# Mutational analysis of a minibinder against a thioesterase-like protein

The target was a fluoroacetyl-CoA-specific thioesterase-like domain-containing protein from Actinomycetota, possibly represented here by a single domain. Its binding site comprised an exposed β-strand edge, a neighbouring helix and nearby loops, with a group of arginines at one end.

Target sequence: MGLTEGIERTDEFRVEGDLLTDVDGTLPLPVLSTPGMIGMMEWAATSLVRDELPPGHATVGFEVCIKHVGGALEGALCTVTAHLREVIEERKLRFDVEVKEGERTIGVGTHERRVIPVTG

Starting minibinder, 65 residues: QVYEASARRDPETGEIEVRIRALGDEYIFEFDRFTLKVLRFLEKAIASGESYVSPLFSEEELELL

In silico complex, binder last:
């Protein structure tokens, strides 16, 4: 379908492995780290548009603006949503991104990616 | 200096606000790889009670995180 404004996806993930932090032992229990949450948001945005890009192109990150507003414990089942809000010159891709646990918001914000050629 | 980055913890709510932005197209190739390193660095600073605003990261500094 190409890079159509308004497309979105929602994917489940479990809070485990490299997504966890206890901030070098500062926290009593492991939780979804801010880096892990934003990594899932970037993954969702990248995945949303991957098959819509021109041949020989990929995206790279340009900006994240994110609030981490809730905690998720080890083993929580979360969803990540990426929504393609704006496409500028078929090059600048701006997303709304969100992570939730059920109805509870864990994180929310915006992300920008740039389309680049990657054929060598 | 390839990235502008800030992180802040609201002392009343505990919410964390993060912004990372590339300074130009020529600096964006490794953004996804280094985003996690920058965020883990910022998270440690925030957990210690600090607000961390506005260091520009050089490419060399990003490799050290």
């Amino acid at each position: 379908m190409g890079l159509t404004e308004g497309i979105e996806r929602t994917d489940e993930f479990r809070v485990e492995g490299d997504l966890l932090t206890d901030v070098d032992g500062t926290l009593p229990l492991p939780v979804l780290s801010t880096p892990g949450m934003i990594g899932m948001m970037e993954w969702a945005a990248t995945s949303l548009v991957r098959d819509e890009l021109p041949p020989g192109h990929a995206t790279v990150g340009f900006e994240v603006c994110i609030k981490h507003v809730g905690g998720a414990l080890e083993g929580a089942l979360c969803t990540v949503t990426a929504h393609l809000r704006e496409v500028i010159e078929e090059r600048k891709l701006r997303f709304d991104v969100e992570v939730k646990e059920g109805e509870r918001t864990i994180g929310v914000g915006t992300h920008e990616r740039r389309v680049i050629p990657v054929t060598g | 200096q390839v990235y502008e980055a800030s992180a802040r913890r609201d002392p009343e709510t505990g919410e964390i606000e993060v912004r990372i932005r590339a300074l130009g197209d020529e600096y964006i190739f490794e953004f996804d790889r280094f985003t996690l390193k920058v965020l883990r660095f910022l998270e440690k600073a925030i957990a210690s009670g600090e607000s961390y605003v506005s260091p520009l990261f050089s490419e060399e500094e990003l490799e050290l995180l």

The binder's second strand paired with the target's edge, with backbone hydrogen bonds joining binder I16, V18, I20 and A22 to target H68, I66, V64 and F62, respectively. The binder's first helix lay alongside, reaching from the target's arginines to its loop residue V23.

In each round, mutations were made in the current lead, the best binder up to that point. All structures and effects on binding came from structure prediction, so they are presumably sensible estimates, but none was measured.

## Round 1: E43R

Binder E43, in the first helix, only grazed target T21, V23, S33, T34 and P35. Reversing its charge with arginine was predicted to destabilize the complex. No reliable binding pose emerged, and the glutamate's faint contacts offered little explanation.

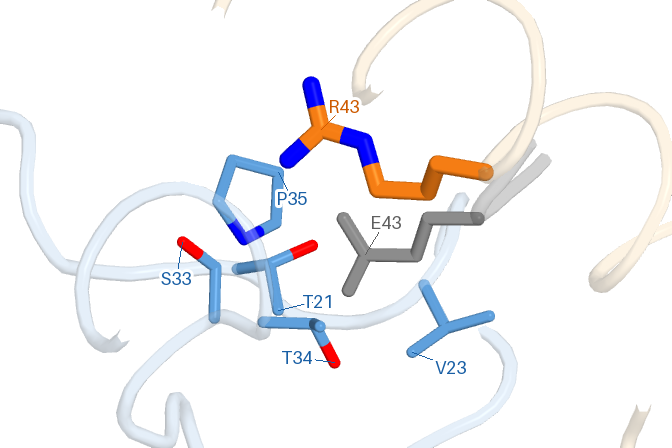
E43R beside target T21, V23 and S33 to P35, with the old side chain in gray, the new one in orange and target residues in blue. In every panel, a dashed line is a polar contact in that particular model; a bond that most other predictions lack is treated as absent in the text.

## Round 2: D32E+L39K

In the binder helix, D32 hydrogen-bonded to the backbone of target G61 and formed a salt bridge with target R113, while sitting near the like-charged target E42. Binder L39 rested against target P35 and I38. The double mutation was predicted to be neutral and was not kept.

In a shifted pose, binder E32 had no stable partner and K39 retained only target P35. Binder I20 and I28 lost packing, whereas F29 gained a backbone hydrogen bond to target G61 and packing against G61 and F62. These gains may have offset the losses.

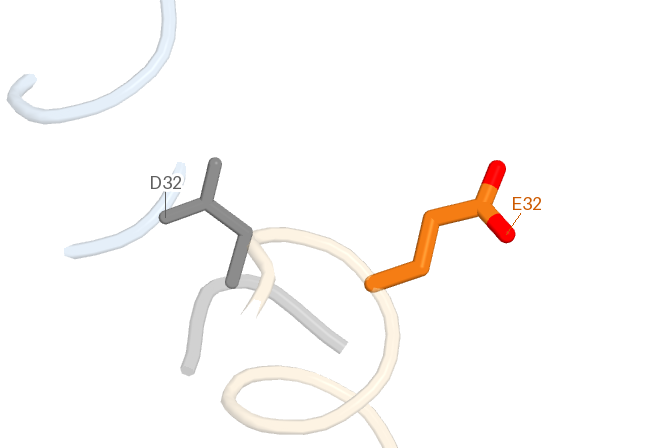
D32E, with the old binder laid onto the new pose and no target residue near enough to draw.

## Round 3: E43W

Tryptophan replaced binder E43, which lay loosely against the target patch around V23 and P35. Predicted affinity was lower than for the starting design, and the variant could not be placed with confidence. The large, rigid ring may have been difficult to accommodate there.

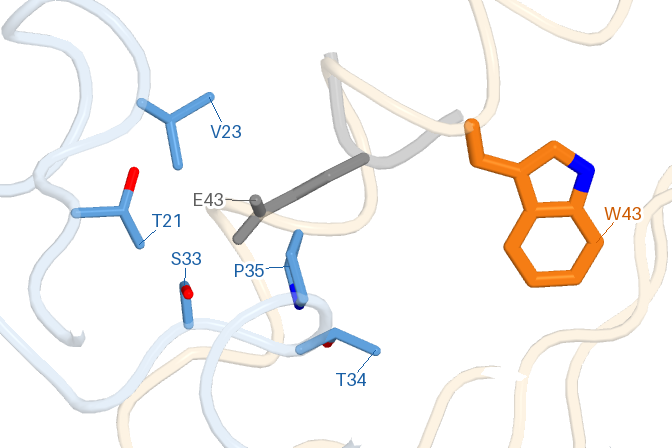
E43W laid onto the earlier pose, near target T21, V23 and S33 to P35.

## Round 4: E15R

Binder E15 lay against target V69 at one end of the paired strands. With arginine in its place, the design was expected to be a weaker binder. Its pose was uncertain, and since the glutamate had formed no salt bridge with the target, the contacts did not explain the cost.

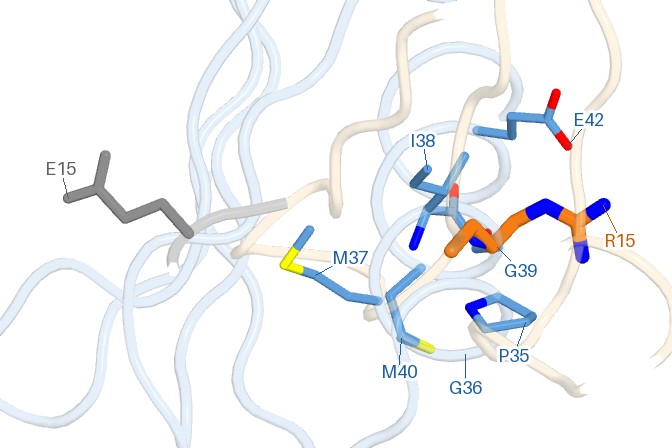
E15R laid onto the earlier pose, with target P35 to M40 and E42.

## Round 5: I16E+R21K+D25Q+E43H

In the binder strand, I16 made a backbone hydrogen bond with target H68, while R21 lay across target F62 and E63 and formed a salt bridge with the latter. In the helix, binder D25 paired with target R91 and R114, and binder E43 skimmed the patch around target P35. Together, the four mutations were predicted to diminish binding.

No dependable pose was obtained. Removing the charge facing the target arginines could have contributed, although no single mutation could be blamed.

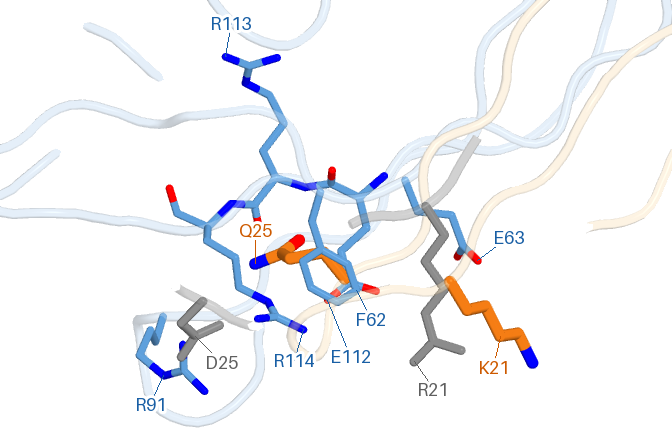
D25Q and R21K laid onto the earlier pose, with target F62, E63, R91 and E112 to R114.

## Round 6: R21P

Proline was substituted for binder R21, which contacted target F62 and formed an ion pair with target E63. The mutation was predicted to be deleterious, and it left the binding mode unresolved. Proline lacks an amide hydrogen and restricts the backbone, so it probably distorted the pairing strand as well as removing the salt bridge.

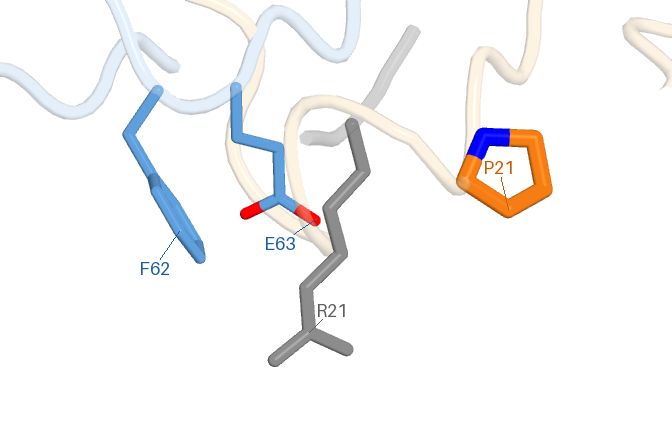
R21P laid onto the earlier pose, beside target F62 and E63.

## Round 7: E15V+E43L

Two binder glutamates became hydrophobic: E15, which touched target V69, and E43, at the fringe of the target patch around P35. The pair was predicted to destabilize the complex. Although such side chains might suit nonpolar neighbours, no convincing pose emerged, and the cause remained unclear.

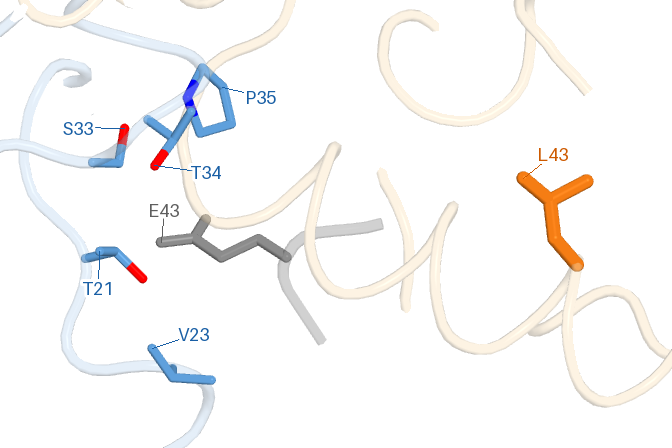
E43L laid onto the earlier pose, near target T21, V23 and S33 to P35.

## Round 8: E15V+D25E

Valine again replaced binder E15 beside target V69, while binder D25, the salt-bridge partner of target R91 and R114, was lengthened by one methylene group. Predicted affinity fell, so the starting design remained the current lead. Without a trustworthy pose, the loss could not be traced to either position.

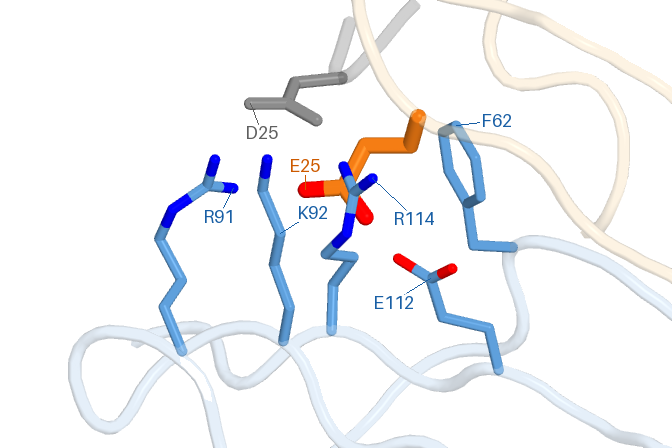
D25E laid onto the earlier pose, with target F62, R91, K92, E112 and R114.

## Round 9: I28A+L36M

Both mutations lay in the binder helix, where I28 pressed against target V60, F62 and R114, and L36 scarcely reached target P35. The combination was predicted to boost binding greatly and became the current lead.

Binder A28 only brushed target V60, G61 and F62, while binder M36 now packed against target P35. The smaller alanine may have let the helix settle more comfortably, and the flexible methionine may have fitted the proline ring better. Their contributions were not separated.

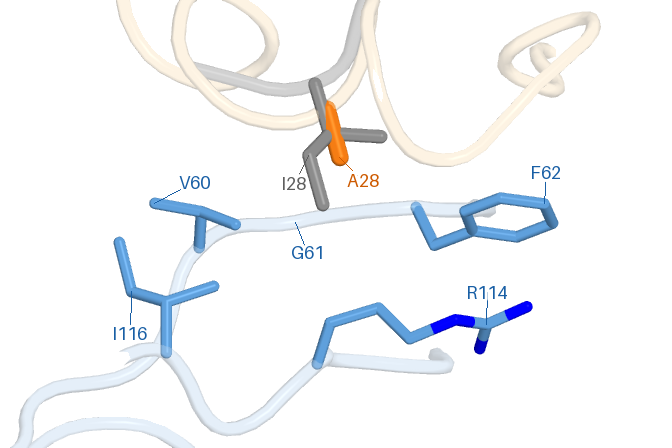
I28A among target V60, G61, F62, R114 and I116.

## Round 10: R21L+A28N+L39V+E43R

In the current lead, binder R21 contacted target F62 and E63, and binder A28 sat lightly against target V60 to F62. Binder L39 and E43 both met target P35, with L39 also reaching target I38. The quadruple mutant was expected to be a far weaker binder.

It had no well-defined pose. Plausible causes included the lost salt bridge to target E63, a larger polar group at binder position 28, and E43R, which had been unfavorable alone in the starting design.

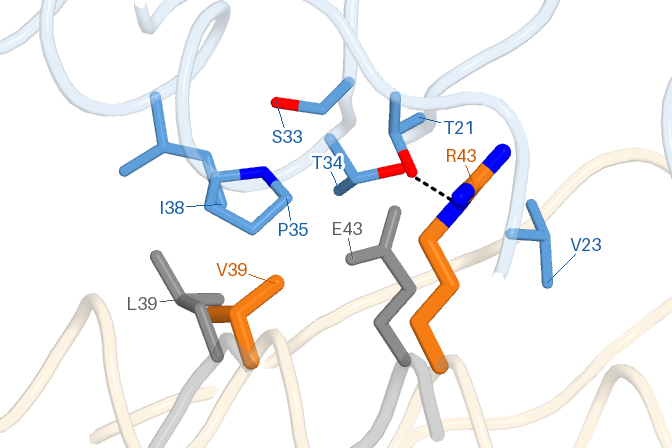
E43R and L39V with target T21, V23, S33 to P35 and I38.

## Round 11: T35L

Binder T35, midway along the helix, made only marginal contact with target E42. Leucine at this position was predicted to stabilize the complex substantially and was carried forward.

Binder L35 came within reach of target I38, E42 and V64, although these light contacts hardly accounted for so large an effect. Leucine favors helices more than the β-branched threonine does, and it probably also suited the largely nonpolar surface between the target's helix and strand.

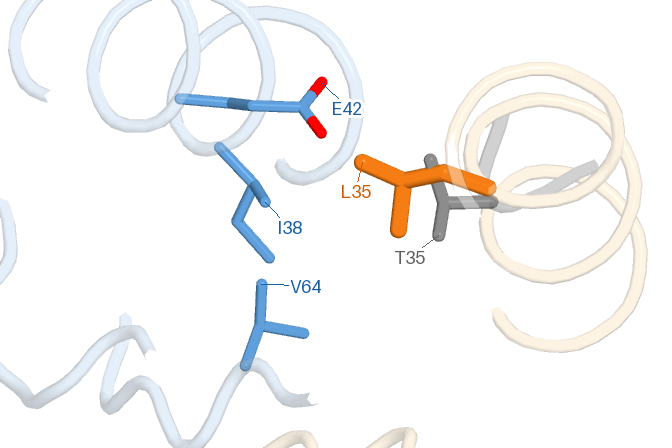
T35L facing target I38, E42 and V64.

## Round 12: I16Y

Binder I16 engaged target H68 through a backbone hydrogen bond. Exchanging it for tyrosine left predicted affinity essentially unchanged, and the current lead was retained. The hydrogen bond persisted and the ring packed against target T34 and H68, but binder V18 lost contact with target I38, perhaps cancelling the gain.

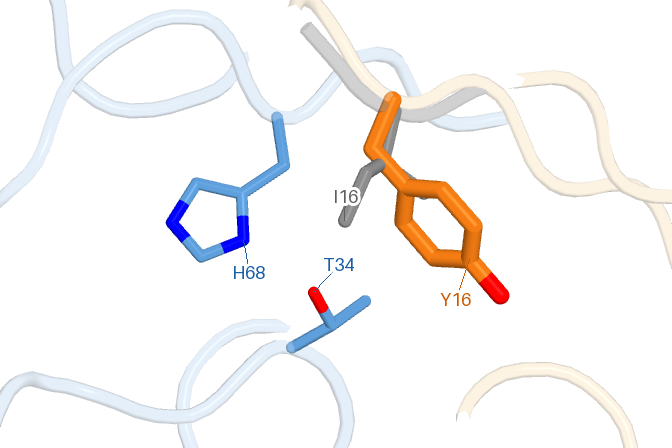
I16Y beside target T34 and H68.

## Round 13: I20M+D25Q+F31Y+D32Y

Binder I20 was backbone-paired with target V64 and packed against it, while binder F31 covered target G61 to V64. Binder D25 and D32 formed the salt bridges to the target arginines, with D32 also bonding to target G61. Replacing all four was predicted to be strongly deleterious.

Binder M20 kept only the backbone bond, Q25 made hydrogen bonds in place of salt bridges, Y31 covered just target G61 and F62, and Y32 leaned on target E42. New contacts from binder E43 to target V23 and binder K44 to target D24 apparently could not make up for poorer central packing and lost charge pairing.

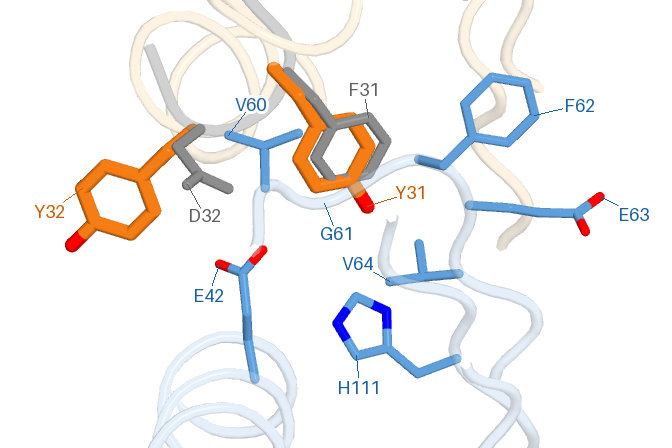
F31Y and D32Y with target E42, V60 to V64 and H111.

## Round 14: I20V+F29Y+P55V+E59L

Binder I20 sat against target V64, and binder F29 against target I116. P55 and E59, in the binder's third strand and second helix, had no persistent target contact. This variant was expected to be a stronger binder and became the current lead.

Binder V20 and Y29 preserved the earlier contacts, while V55 and L59 still had no steady partner. Elsewhere, binder E17 regained a salt bridge with target K67 that the starting design had made, and binder L35 packed against target V64. The smaller valine may have allowed closer packing, but effects of the other mutations, including on the binder's own fold, were also possible.

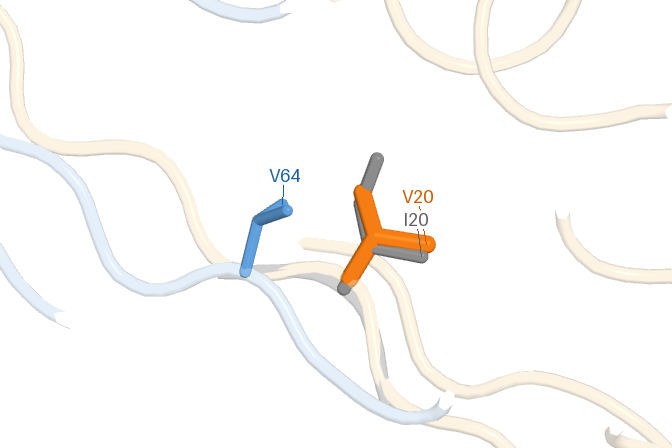
I20V against target V64.

## Round 15: E43A

Binder E43, which now rested on target P35, was trimmed to alanine. The change was predicted to be neutral and was not adopted. Alanine still contacted the proline, suggesting that the carboxylate was dispensable in this lead.

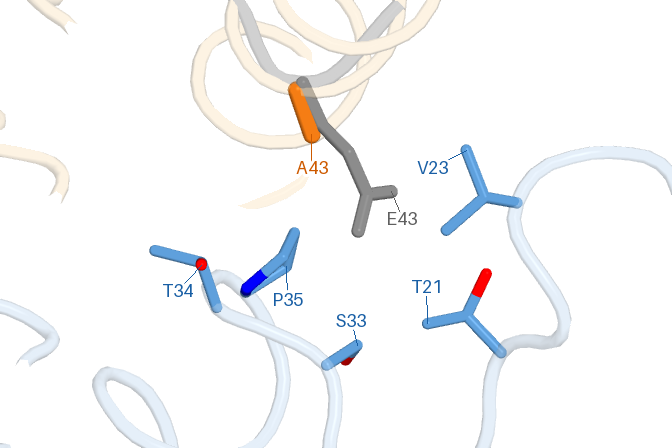
E43A near target T21, V23 and S33 to P35.

## Round 16: E43L

The same binder glutamate, beside target P35, was next replaced by leucine. Predicted affinity was about the same, so the current lead stood. Binder L43 packed against target T34, but binder V18, R40 and A47 lost their respective contacts with target I38, P35 and V23. Packing seemed to have been redistributed without net benefit.

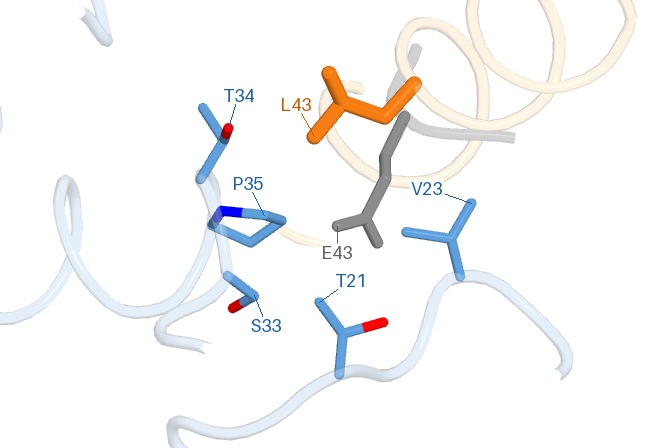
E43L near target T21, V23 and S33 to P35.

## Round 17: E15V

Binder E15, the neighbour of target V69, was changed to valine on its own. This was predicted neither to boost nor to diminish binding, and it was not kept.

Valine maintained the contact, although binder E17 lost its salt bridge with target K67 and binder F31 its packing against target V64. Both mutations of round 7 had thus been tolerated singly, perhaps because the improved interface was more forgiving or because their cost arose only in combination.

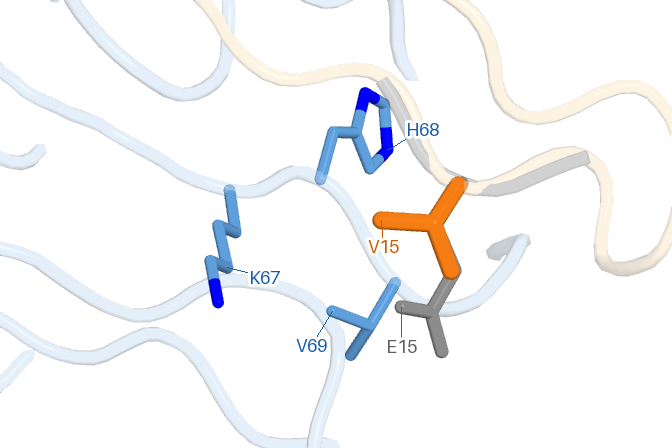
E15V alongside target K67, H68 and V69.

## Round 18: E17D+D25E

Two acidic binder residues changed length: E17, which paired with target K67, and D25, which paired with target R91 and R114. The predicted stability of the complex was similar, and the current lead was unchanged. The salt bridges all survived, and binder E25 added packing against target R114. Charge appeared to matter more here than exact reach.

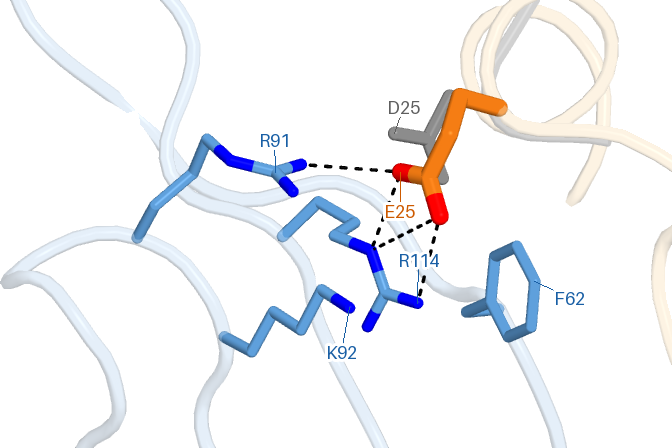
D25E with target F62, R91, K92 and R114.

## Round 19: I16L+R21Y+A22Y+D32S

Binder I16 and A22 were backbone-paired with target H68 and F62. Binder R21 formed a salt bridge with target E63, and binder D32 engaged target G61 and R113. The set was predicted to diminish binding and was discarded.

Those backbone bonds held, and new contacts included binder L16 with target T34, binder Y27 with target I116, and binder F31 and S32 with target E42. However, binder Y21 merely lay against target E63, and the salt bridges from binder positions 17, 21, 25 and 32 disappeared. Their loss probably outweighed the added packing.

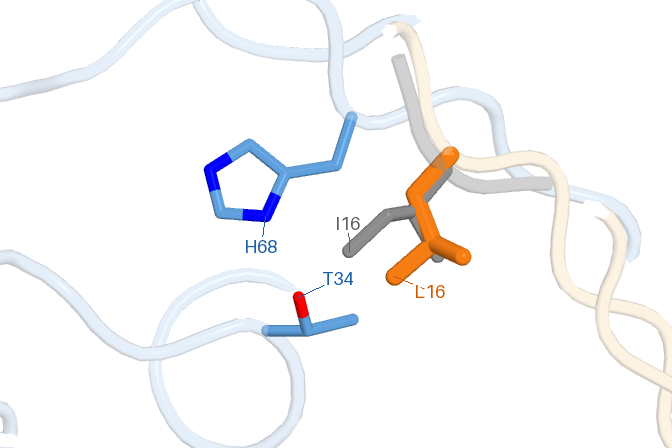
I16L beside target T34 and H68.

## The resulting design and the target's preferences

The best design came from round 14 and carried I20V+I28A+F29Y+T35L+L36M+P55V+E59L. Its predicted affinity was far higher than that of the starting design, and its interface was modelled with confidence.

Final sequence: QVYEASARRDPETGEIEVRVRALGDEYAYEFDRFLMKVLRFLEKAIASGESYVSVLFSLEELELL

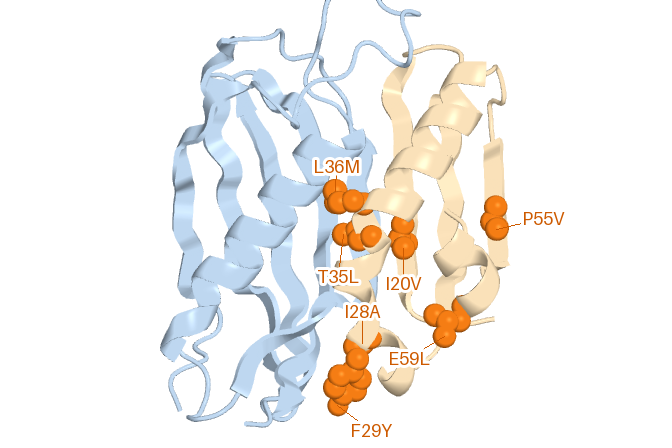
The final complex, with the target in pale blue, the binder in pale orange and side chains that differ from the start as orange spheres.

The predictions favored an unbroken binder strand from positions 16 to 22, paired with the target's edge and supported by complementary charges. These were arginines at binder positions 19 and 21 for target E63, an acid at 17 for target K67, and helix acids at 25 and 32 for the target arginines.

For packing, they favored binder V20, F31 and L35 around target V64, binder M36 and L39 over target P35, a small residue at binder position 28, and an aromatic one at 29 against target I116. Of the retained mutations, only T35L was shown to be favorable in isolation.

The predictions argued against proline in the pairing strand and against combinations that stripped salt bridges or disturbed the central packing. Peripheral binder positions 15, 16 and 43 tolerated some substitutions in later leads without gain, while arginine at 15 or 43 and tryptophan at 43 were disfavored wherever tried.